# Substitutions in a nanobody against a bacterial DUF2384 protein

The target was a bacterial protein containing a DUF2384 domain, and the sequence used may represent just one domain of it.

Target sequence: MQAAEKAILMVGNKLGLNLSEVAAALNVHPRTVYRYKNHESVPSPDVRDRLGKLREISQLLTEVFVDQEAQLDWLYGSVPMLLGQRPIDKIRKGELDEVISILAGIHSGAFA

The binder was a 112-residue nanobody (VHH), numbered here sequentially along its chain rather than by an antibody scheme.

Starting nanobody: EVQLVESGGGLVQAGGSLRLSCVASGITDDSYAMAWYRQPPGNERDWVATIINESTNYADSVKGRFTVSRDNAKNTLYLQMNSLEPEDTATYYCWDYRRRIWGQGTLVTVSS

A model of the two together, with the target as the first chain:
């Protein structure tokens, strides 16, 4: 599936995740991600939803921060709203909604 | 436990070339977001280039002259610097975004 392959490559390059880490974020085995990338299987609705969340995180980073360095600094830095945890670590655990919620709050000015 | 060591700096004539290396100990396949920075004498540290997986990005002042690359088998980040100018004189540092560590730096001096 061209859409899944494109999305997987884009989020990996944007977030600094290898394919194994993308698999963890999608809550699937790494072999499954390779099969998506190679058009050997089609993502389930749940996996497509999680991939959509990774794309949303990628988009929000671009909207919230002025440049790539600011995006990476936030992504790999300790964030108080995550109790000192790093957004990249939450993403690698598949805990995507919390990261989206924080970025959406920053974007809307709720945390000003 | 994780250390970054830069090398390859030195004195070079304007128009010349150098290749810098940054060897990472203890870093494996889970760190693909790295950068080069430089600190000109008496100035602040400036961003030079970033590599995230296979994606590269460059400061405007070095675009077309510098190339960042990575050899994962050797855990080594490279900066190929061509068409060097006196303004490129600086201490060059590598940076690991995930681990938030700097190398010790390697001095590049470009004479007219």
């Amino acid at each position: 599936m061209q859409a899944a392959e494109k999305a997987i490559l884009m989020v990996g390059n944007k977030l600094g995740l290898n394919l194994s880490e993308v698999a963890a974020a999608l809550n699937v085995h790494p072999r499954t991600v390779y099969r998506y990338k190679n058009h050997e299987s089609v993502p389930s609705p749940d996996v497509r939803d999680r991939l959509g969340k990774l794309r949303e995180i990628s988009q929000l980073l671009t909207e919230v921060f002025v440049d790539q360095e600011a995006q990476l600094d936030w992504l790999y830095g300790s964030v108080p709203m995550l109790l000192g945890q790093r957004p990249i670590d939450k993403i690698r655990k598949g805990e995507l909604d919390e990261v989206i919620s924080i970025l959406a709050g920053i974007h809307s000015g709720a945390f000003a | 436990e994780v250390q970054l060591v830069e090398s390859g700096g030195g004195l070079v004539q304007a128009g010349g070339s150098l290749r810098l290396s940054c060897v990472a100990s203890g870093i494996t396949d889970d760190s693909y977001a790295m950068a080069w920075y430089r600190q000109p004498p008496g100035n602040e540290r400036d961003w030079v280039a970033t590599i995230i997986n296979e994606s590269t990005n460059y400061a405007d002042s070095v675009k077309g002259r510098f190339t960042v690359s990575r050899d994962n088998a050797k855990n080594t980040l490279y900066l190929q610097m061509n068409s060097l100018e006196p303004e490129d004189t600086a201490t060059y540092y590598c940076w690991d975004y995930r681990r938030r560590i700097w190398g010790q730096g390697t001095l590049v001096t470009v004479s007219s």

The site on the target combined helix and loop residues. It included a largely polar stretch from Gly12 to Glu21, a helical face bearing Gln68, Glu69, Leu72, Asp73 and Tyr76, and a charged patch of Arg86, Asp89 and Arg92. All structures and binding changes below are a computational model's predictions, not observations. Each mutant was made from, and compared with, the best design so far, called the baseline.

## 1. Asp30Glu and Arg98Glu

With Asp30Glu in CDR1 and Arg98Glu in CDR3, predicted binding was much stronger. The binder's Arg98 had formed a salt bridge with the target's Glu21, but had also sat near the positive charge of Arg92. Glu98 instead formed salt bridges with Arg86 and Arg92, keeping the contact with Tyr76 and the backbone hydrogen bond to Arg86.

At binder position 30, Asp had only grazed the target's Asn18, and Glu made no lasting contact. Relief of charge repulsion at 98 therefore seemed the likelier source of the gain. This mutant became the baseline.

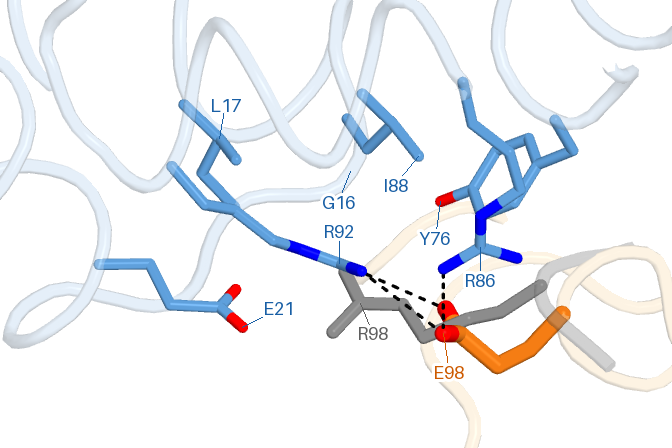
Arg98Glu near the target's Glu21, Tyr76, Arg86 and Arg92, with the old side chain in gray, the new one in orange and target residues in blue. Throughout, dashed lines are the polar contacts of just the one model drawn; the text follows the consensus of the predictions, so the two can differ.

## 2. Asn53Tyr and Glu98Trp

Asn53Tyr in CDR2, together with Glu98Trp, weakened the modelled interaction. The binder's Asn53 had hydrogen-bonded to the backbone of the target's Gly12 and Leu17, whereas Tyr53 simply lay against Gly12, Asn13 and Asn18. Trp98 spread over the target's Tyr76, Arg86, Ile88 and Arg92 but could not form salt bridges. Added bulk apparently did not repay the lost polar bonds, though either substitution could have been responsible. The baseline was kept.

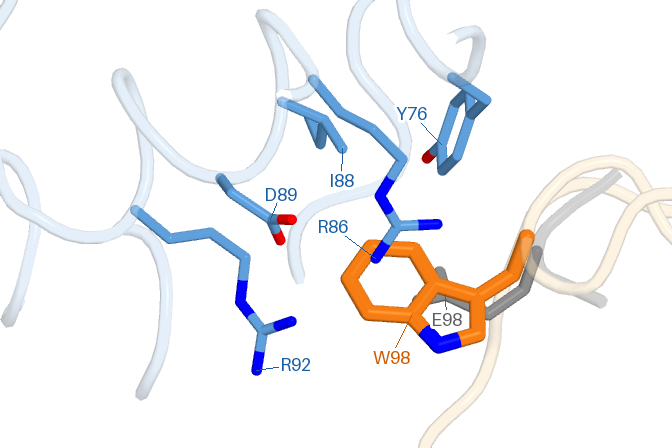
Glu98Trp among the target's Tyr76, Arg86, Ile88, Asp89 and Arg92.

## 3. Glu30Asp and Tyr32His

The CDR1 pair Glu30Asp and Tyr32His had a positive predicted effect. The binder's Tyr32 had rested against the target's Gly16 and Asn18 and hydrogen-bonded to Asn18. The smaller His32 contacted Gly16, Leu17 and Asn18 and formed a hydrogen bond with Glu21, whose carboxylate is a good acceptor. In CDR2, Ile52 and Asn53 both gained contact with the target's Asn13.

The restored Asp30 only brushed the target's Arg92, so His32 was the more plausible contributor. Both substitutions were carried forward.

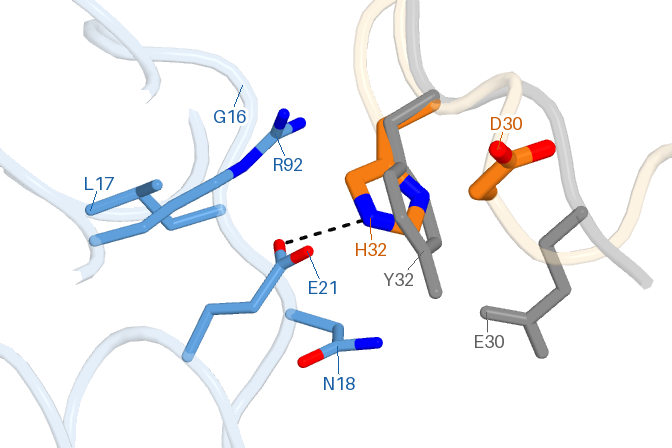
Tyr32His and Glu30Asp with the target's Gly16, Leu17, Asn18, Glu21 and Arg92.

## 4. Ile52Val and Tyr97Phe

The mutant carrying Ile52Val in CDR2 and Tyr97Phe in CDR3 was far less likely to bind, by the model. The binder's Ile52 had reached both Asn13 and Leu72 of the target, while the shorter Val52 sat by Leu17 and Asn18. Phe97 retained the tyrosine's contacts with Leu72 and Tyr76 and added Gly16.

Elsewhere, hydrogen bonds from the binder's Asn53 to Asn13 and from its Glu98 backbone to Arg86 disappeared, although Arg100 gained a salt bridge with the target's Asp73. Two conservative substitutions seemed to have shifted the fit across the site. Neither was kept.

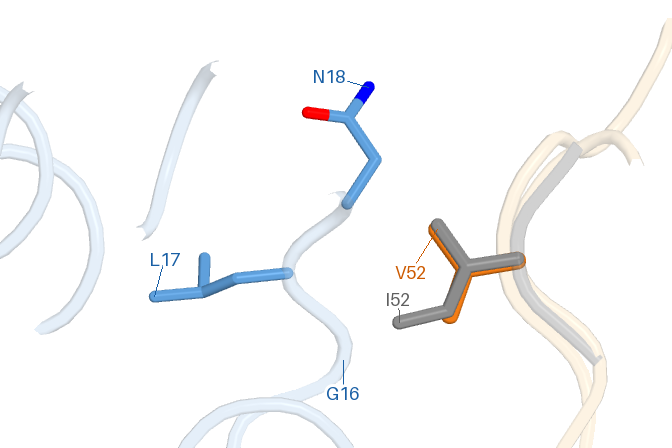
Ile52Val near the target's Gly16, Leu17 and Asn18, with the old binder laid onto the new pose.

## 5. Ile52Pro and Glu98Asp

Combining Ile52Pro with Glu98Asp was computed to be strongly unfavorable. The nanobody adopted a different pose, in which Pro52 had left the target's Asn13 and Leu72 and hardly reached Asn18. Asp98 still paired with Arg86 and Arg92 but lost the Tyr76 contact and the backbone hydrogen bond. Proline may have distorted CDR2, or aspartate may have been too short; the salt bridges alone did not preserve the arrangement. The baseline stood.

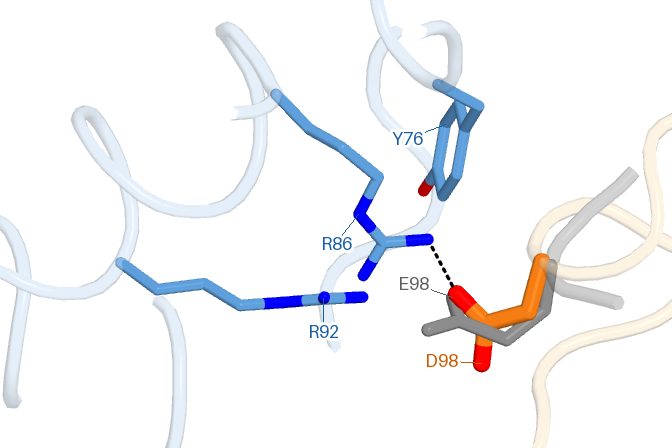
Glu98Asp beside the target's Tyr76, Arg86 and Arg92.

## 6. His32Ile and Ser55Asn

Predicted binding became much weaker with His32Ile and the CDR2 substitution Ser55Asn. Ile32 stayed against the target's Gly16 and Leu17, but lost Asn18 and had no side-chain donor for Glu21. Asn55 touched the target's Asn13 as serine had, while the binder's Ile52 and Asn53 lost their hold on that residue. A hydrophobic group at 32 probably suited this polar spot poorly. The mutant was discarded.

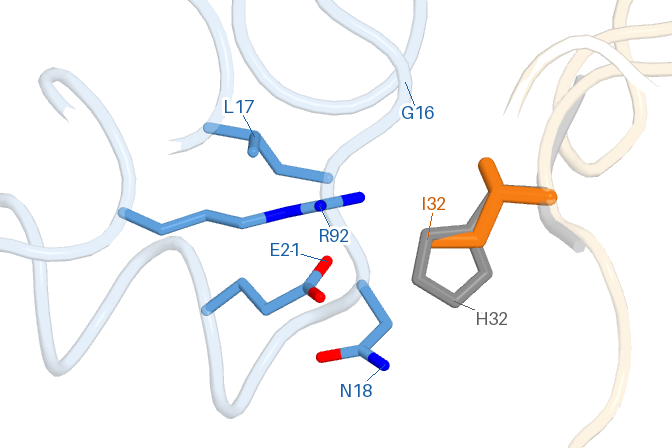
His32Ile with the target's Gly16, Leu17, Asn18, Glu21 and Arg92.

## 7. Asp30Ile and Ser55Asp

For Asp30Ile with Ser55Asp, the predicted effect was strongly negative. Ile30 gave up only a marginal contact with the target's Arg92, and Asp55 remained against Asn13. These small contact changes did not explain so large a loss, and the baseline was retained.

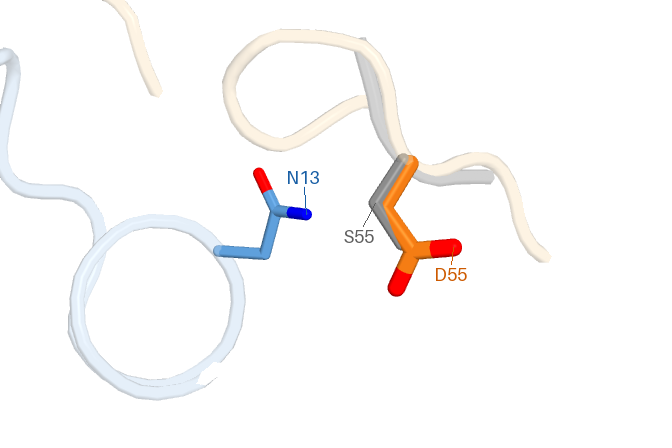
Ser55Asp next to the target's Asn13.

## 8. Asn53Leu and Ser55Asn

Asn53Leu and Ser55Asn left predicted binding essentially unchanged. Leu53 exchanged hydrogen bonds with the target's Gly12, Asn13 and Leu17 for packing along Gly16, Leu17 and Asn18. Asn55 stayed on the target's Asn13, though the binder's Ile52 lost contact with it.

Packing could apparently stand in for hydrogen bonding at 53. The tolerance of Asn55 here also pointed to Ile32 as the main liability in mutant 6, without proving it. The baseline did not change.

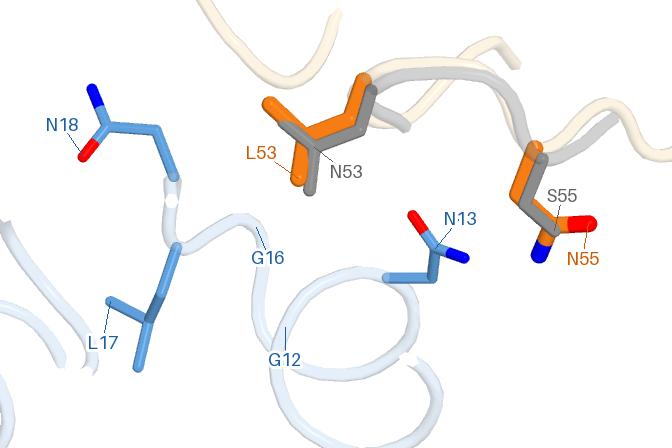
Asn53Leu and Ser55Asn along the target's Gly12, Asn13, Gly16, Leu17 and Asn18.

## 9. Tyr97Thr and Arg100Ser

The modelled interaction got much weaker after the CDR3 substitutions Tyr97Thr and Arg100Ser. The binder's Tyr97 had covered both Leu72 and Tyr76 on the target helix, but the small Thr97 reached only Tyr76. Arg100 had skimmed Asp73, Tyr76 and Gly77, and Ser100 made no consistent contact. The binder's Ala33 also lost Tyr76. Reduced coverage of this hydrophobic patch was a likely cost, and the pair was dropped.

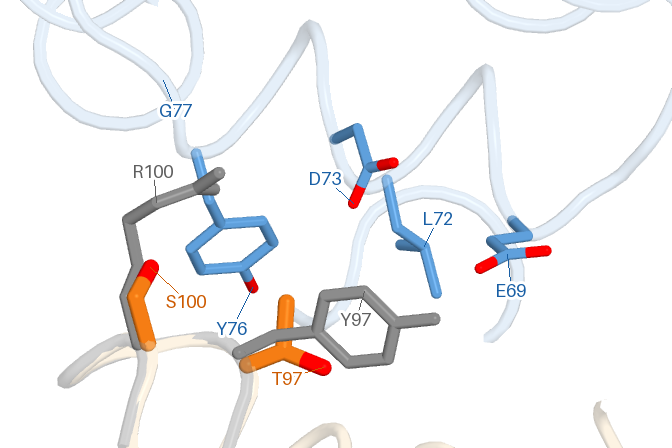
Tyr97Thr and Arg100Ser facing the target's Glu69, Leu72, Asp73, Tyr76 and Gly77.

## 10. Glu54Ser and Tyr97Ile

Glu54Ser in CDR2 and Tyr97Ile made the nanobody less likely to bind, by the model. Binder position 54 had only glancing contact with the target's Asn13 before and after. Ile97 still met Leu72 and Tyr76, yet the binder's His32 lost Asn18 and its hydrogen bond to Glu21, and Ala33 lost Tyr76.

A branched aliphatic group may have seated the neighboring CDR1 differently from a flat ring. As in mutant 4, a new salt bridge from the binder's Arg100 to Asp73 did not make up the loss. The baseline was kept.

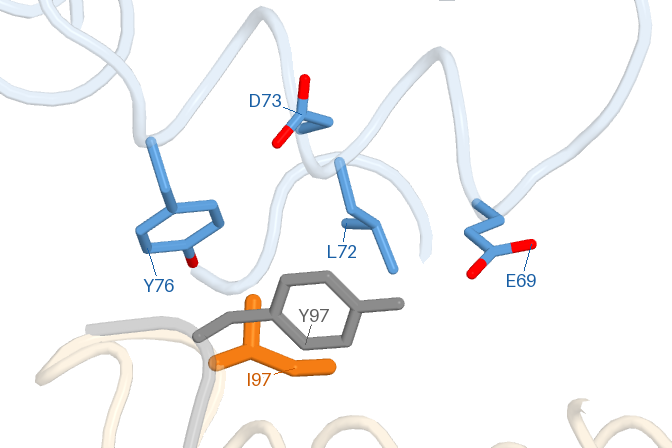
Tyr97Ile by the target's Glu69, Leu72, Asp73 and Tyr76.

## 11. Ile52His and Ser55Phe

Introducing Ile52His and Ser55Phe was computed to be highly unfavorable. The model could not place this mutant reliably, so no new contacts could be assigned. The binder's Ile52 and Ser55 had both lain against the target's Asn13, and two rings there may have crowded the interface. Neither was carried forward.

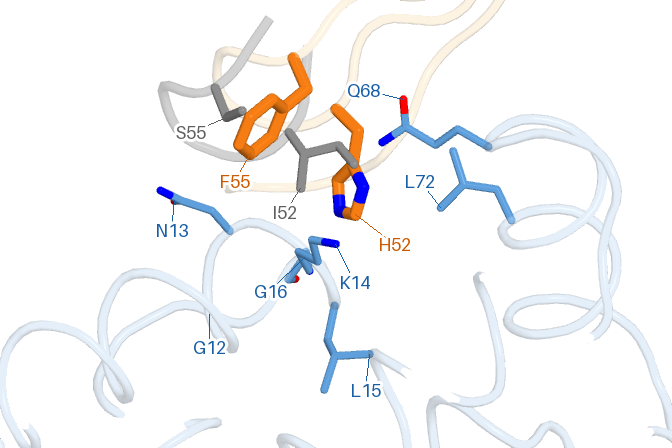
Ile52His and Ser55Phe with target residues Gly12 to Gly16, Gln68 and Leu72.

## 12. His32Asn

With His32Asn alone, predicted binding was stronger. Asn32 gave up the histidine's contacts with the target's Leu17 and Asn18, but stayed against Gly16, kept the hydrogen bond to Glu21 and added one to the Gly16 backbone. The compact amide seemed well shaped to engage the loop backbone and the carboxylate together. Because nothing else was substituted, the gain belonged to position 32, and this mutant became the baseline.

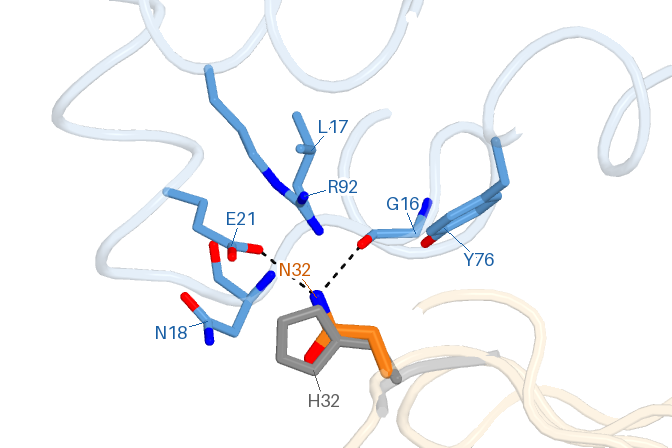
His32Asn with the target's Gly16, Leu17, Asn18, Glu21, Tyr76 and Arg92.

## 13. Asn32Ser and Ile52Leu

The predicted effect of Asn32Ser plus Ile52Leu was negative. Ser32 preserved the hydrogen bond to the target's Gly16 backbone but not the one to Glu21, perhaps for lack of reach. Leu52 kept the target's Leu72 while trading Asn13 for Lys14 and Gly16, and the binder's Asn53 lost its hydrogen bond to the Gly12 backbone. Either the missing Glu21 bond or the shift in CDR2 could have accounted for the result. The Asn32 baseline remained.

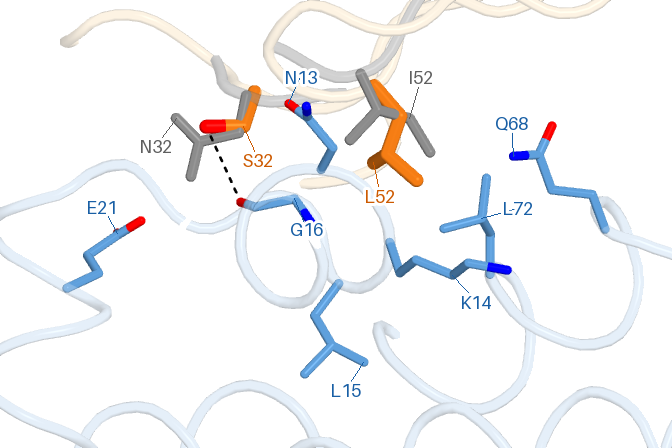
Ile52Leu and Asn32Ser near the target's Asn13, Lys14, Gly16, Glu21 and Leu72.

## 14. Tyr97Gln and Glu98Trp

Tyr97Gln with Glu98Trp made binding far less likely, by the model, and no dependable bound arrangement emerged. The substitutions removed both the ring that had covered the target's Leu72 and Tyr76 and the charge that had paired with Arg86 and Arg92. Disturbing adjacent CDR3 anchors together was plausibly too much, and the mutant was set aside.

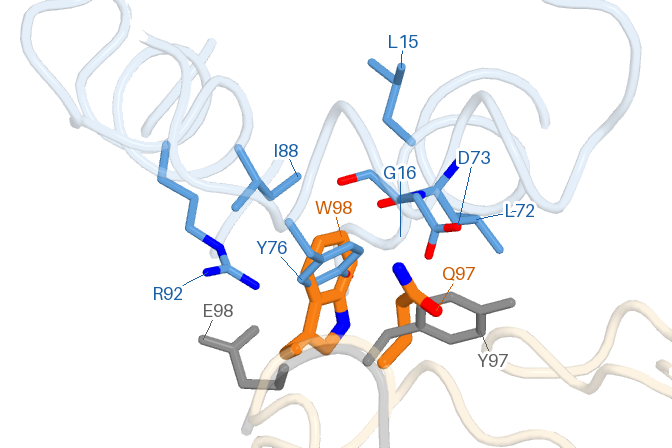
Glu98Trp and Tyr97Gln laid onto the earlier design's pose, near the target's Leu72, Asp73, Tyr76, Ile88 and Arg92.

## 15. Asn32Glu and Ser55Gly

Asn32Glu and Ser55Gly together greatly weakened the modelled interaction. Glu32 still touched the target's Gly16 but lost the hydrogen bonds to its backbone and to Glu21. A carboxylate normally cannot donate such bonds and would be expected to repel Glu21. Gly55 also withdrew almost entirely from the target's Asn13 and may have loosened CDR2. The baseline was unchanged.

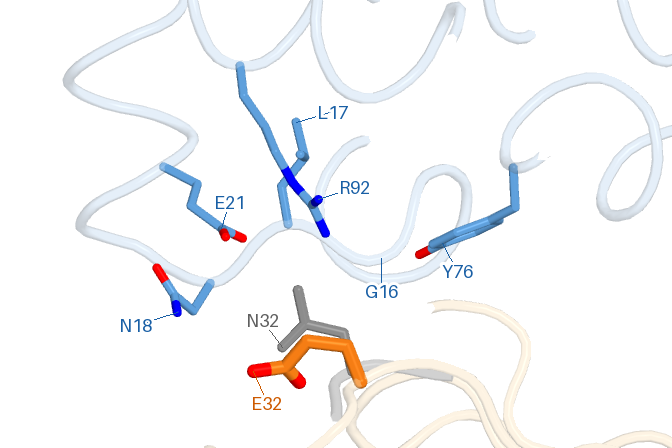
Asn32Glu with the target's Gly16, Leu17, Asn18, Glu21, Tyr76 and Arg92.

## 16. Asn53Lys and Tyr97Met

Predicted binding was far weaker for Asn53Lys with Tyr97Met. The position of this mutant on the target was too uncertain for its contacts to be read. Long, flexible chains had replaced the amide that bonded to the target's Gly12, Asn13 and Leu17 and the ring that lay on Leu72 and Tyr76, but their effects could not be separated. Both were rejected.

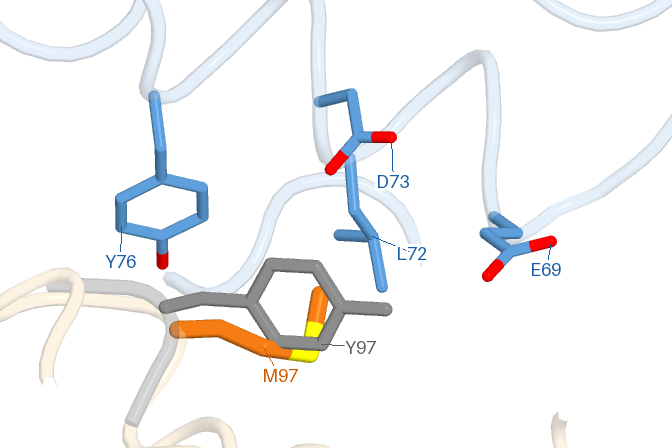
Tyr97Met laid onto the earlier design's pose, by the target's Glu69, Leu72, Asp73 and Tyr76.

## 17. Glu98Met

The single substitution Glu98Met was computed to be about neutral. Met98 lost the salt bridges with the target's Arg86 and Arg92, but also removed a negative charge from beside Asp89. It lay against Tyr76, Ile88 and Arg92 and kept the backbone hydrogen bond to Arg86. Meanwhile the binder's Asp30 picked up a salt bridge with Arg92, at the price of approaching the target's Glu21.

A negative charge at 98 was thus not essential. Part of the gain in mutant 1 may have come simply from removing the arginine. Glu98 stayed in the baseline.

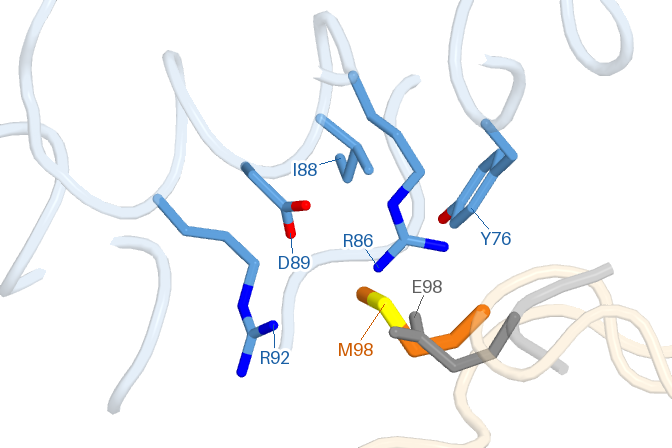
Glu98Met among the target's Tyr76, Arg86, Ile88, Asp89 and Arg92.

## 18. Asn57Leu and Arg100Ser

Asn57Leu in CDR2, paired with Arg100Ser, had a large negative predicted effect. Leu57 still touched the target's Gln68 but could not hydrogen-bond to it as asparagine had. The binder's Arg100 had been bonded to the backbone of Tyr76, and Ser100 found no stable partner. As in mutant 9, which shared Arg100Ser, the binder's Ala33 lost Tyr76. This hinted that the arginine helped seat the nanobody, though it was never changed alone. The baseline was retained.

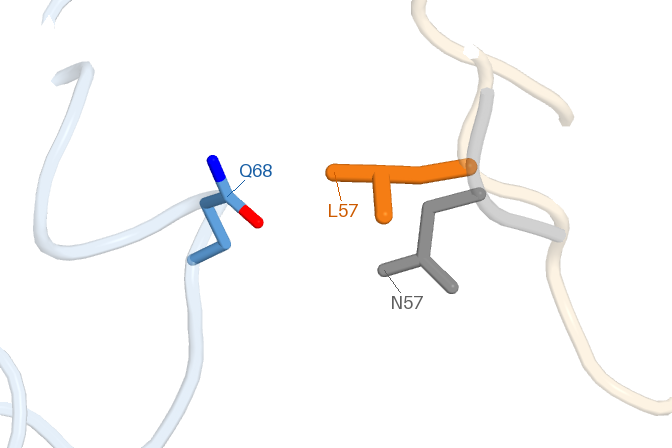
Asn57Leu beside the target's Gln68.

## The final design and what the target favored

The best design overall was mutant 12, which differed from the starting nanobody by Tyr32Asn and Arg98Glu. Its predicted binding was much stronger than that of the start, and its interface was modelled with confidence.

Final nanobody: EVQLVESGGGLVQAGGSLRLSCVASGITDDSNAMAWYRQPPGNERDWVATIINESTNYADSVKGRFTVSRDNAKNTLYLQMNSLEPEDTATYYCWDYERRIWGQGTLVTVSS

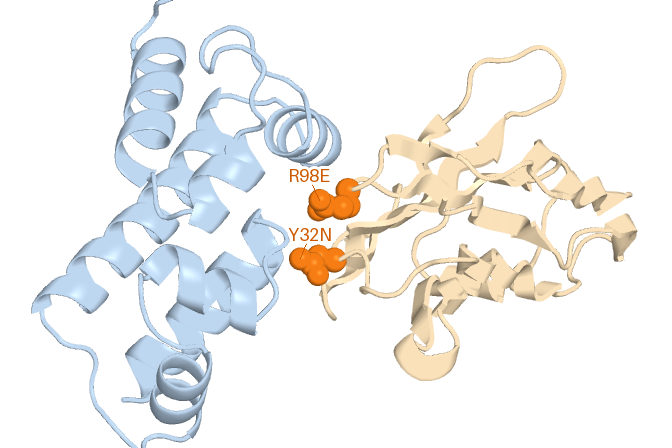
The final complex, with the target in pale blue, the binder in pale orange and the side chains that differ from the start as orange spheres.

The predictions favored a compact hydrogen-bond donor at binder position 32, best supplied by Asn, which reached both the target's Gly16 backbone and Glu21. At 98 they favored a fairly long, unbranched side chain that lay against Tyr76 and extended toward Arg86 and Arg92, with acidic Glu and neutral Met faring similarly.

The target's Leu72 and Tyr76 were best covered by the binder's Tyr97, supported by Ile52 and Ala33. Every mutant altered at 52 or 97 lost predicted binding, even with conservative replacements, though each carried a second substitution. Around this core, the model favored keeping the hydrogen bonds from the binder's Tyr37 to Glu69, Asn57 to Gln68 and Arg100 to the Tyr76 backbone. Near the target's Asn13, Asn53 and Ser55 served well, and Leu53 with Asn55 was tolerated.

With the caution that most evidence came from paired substitutions, the predictions argued against acidic or hydrophobic residues at 32, Arg or Trp at 98, rings at 52 and 55 together, and shortening the side chains at 97 and 100.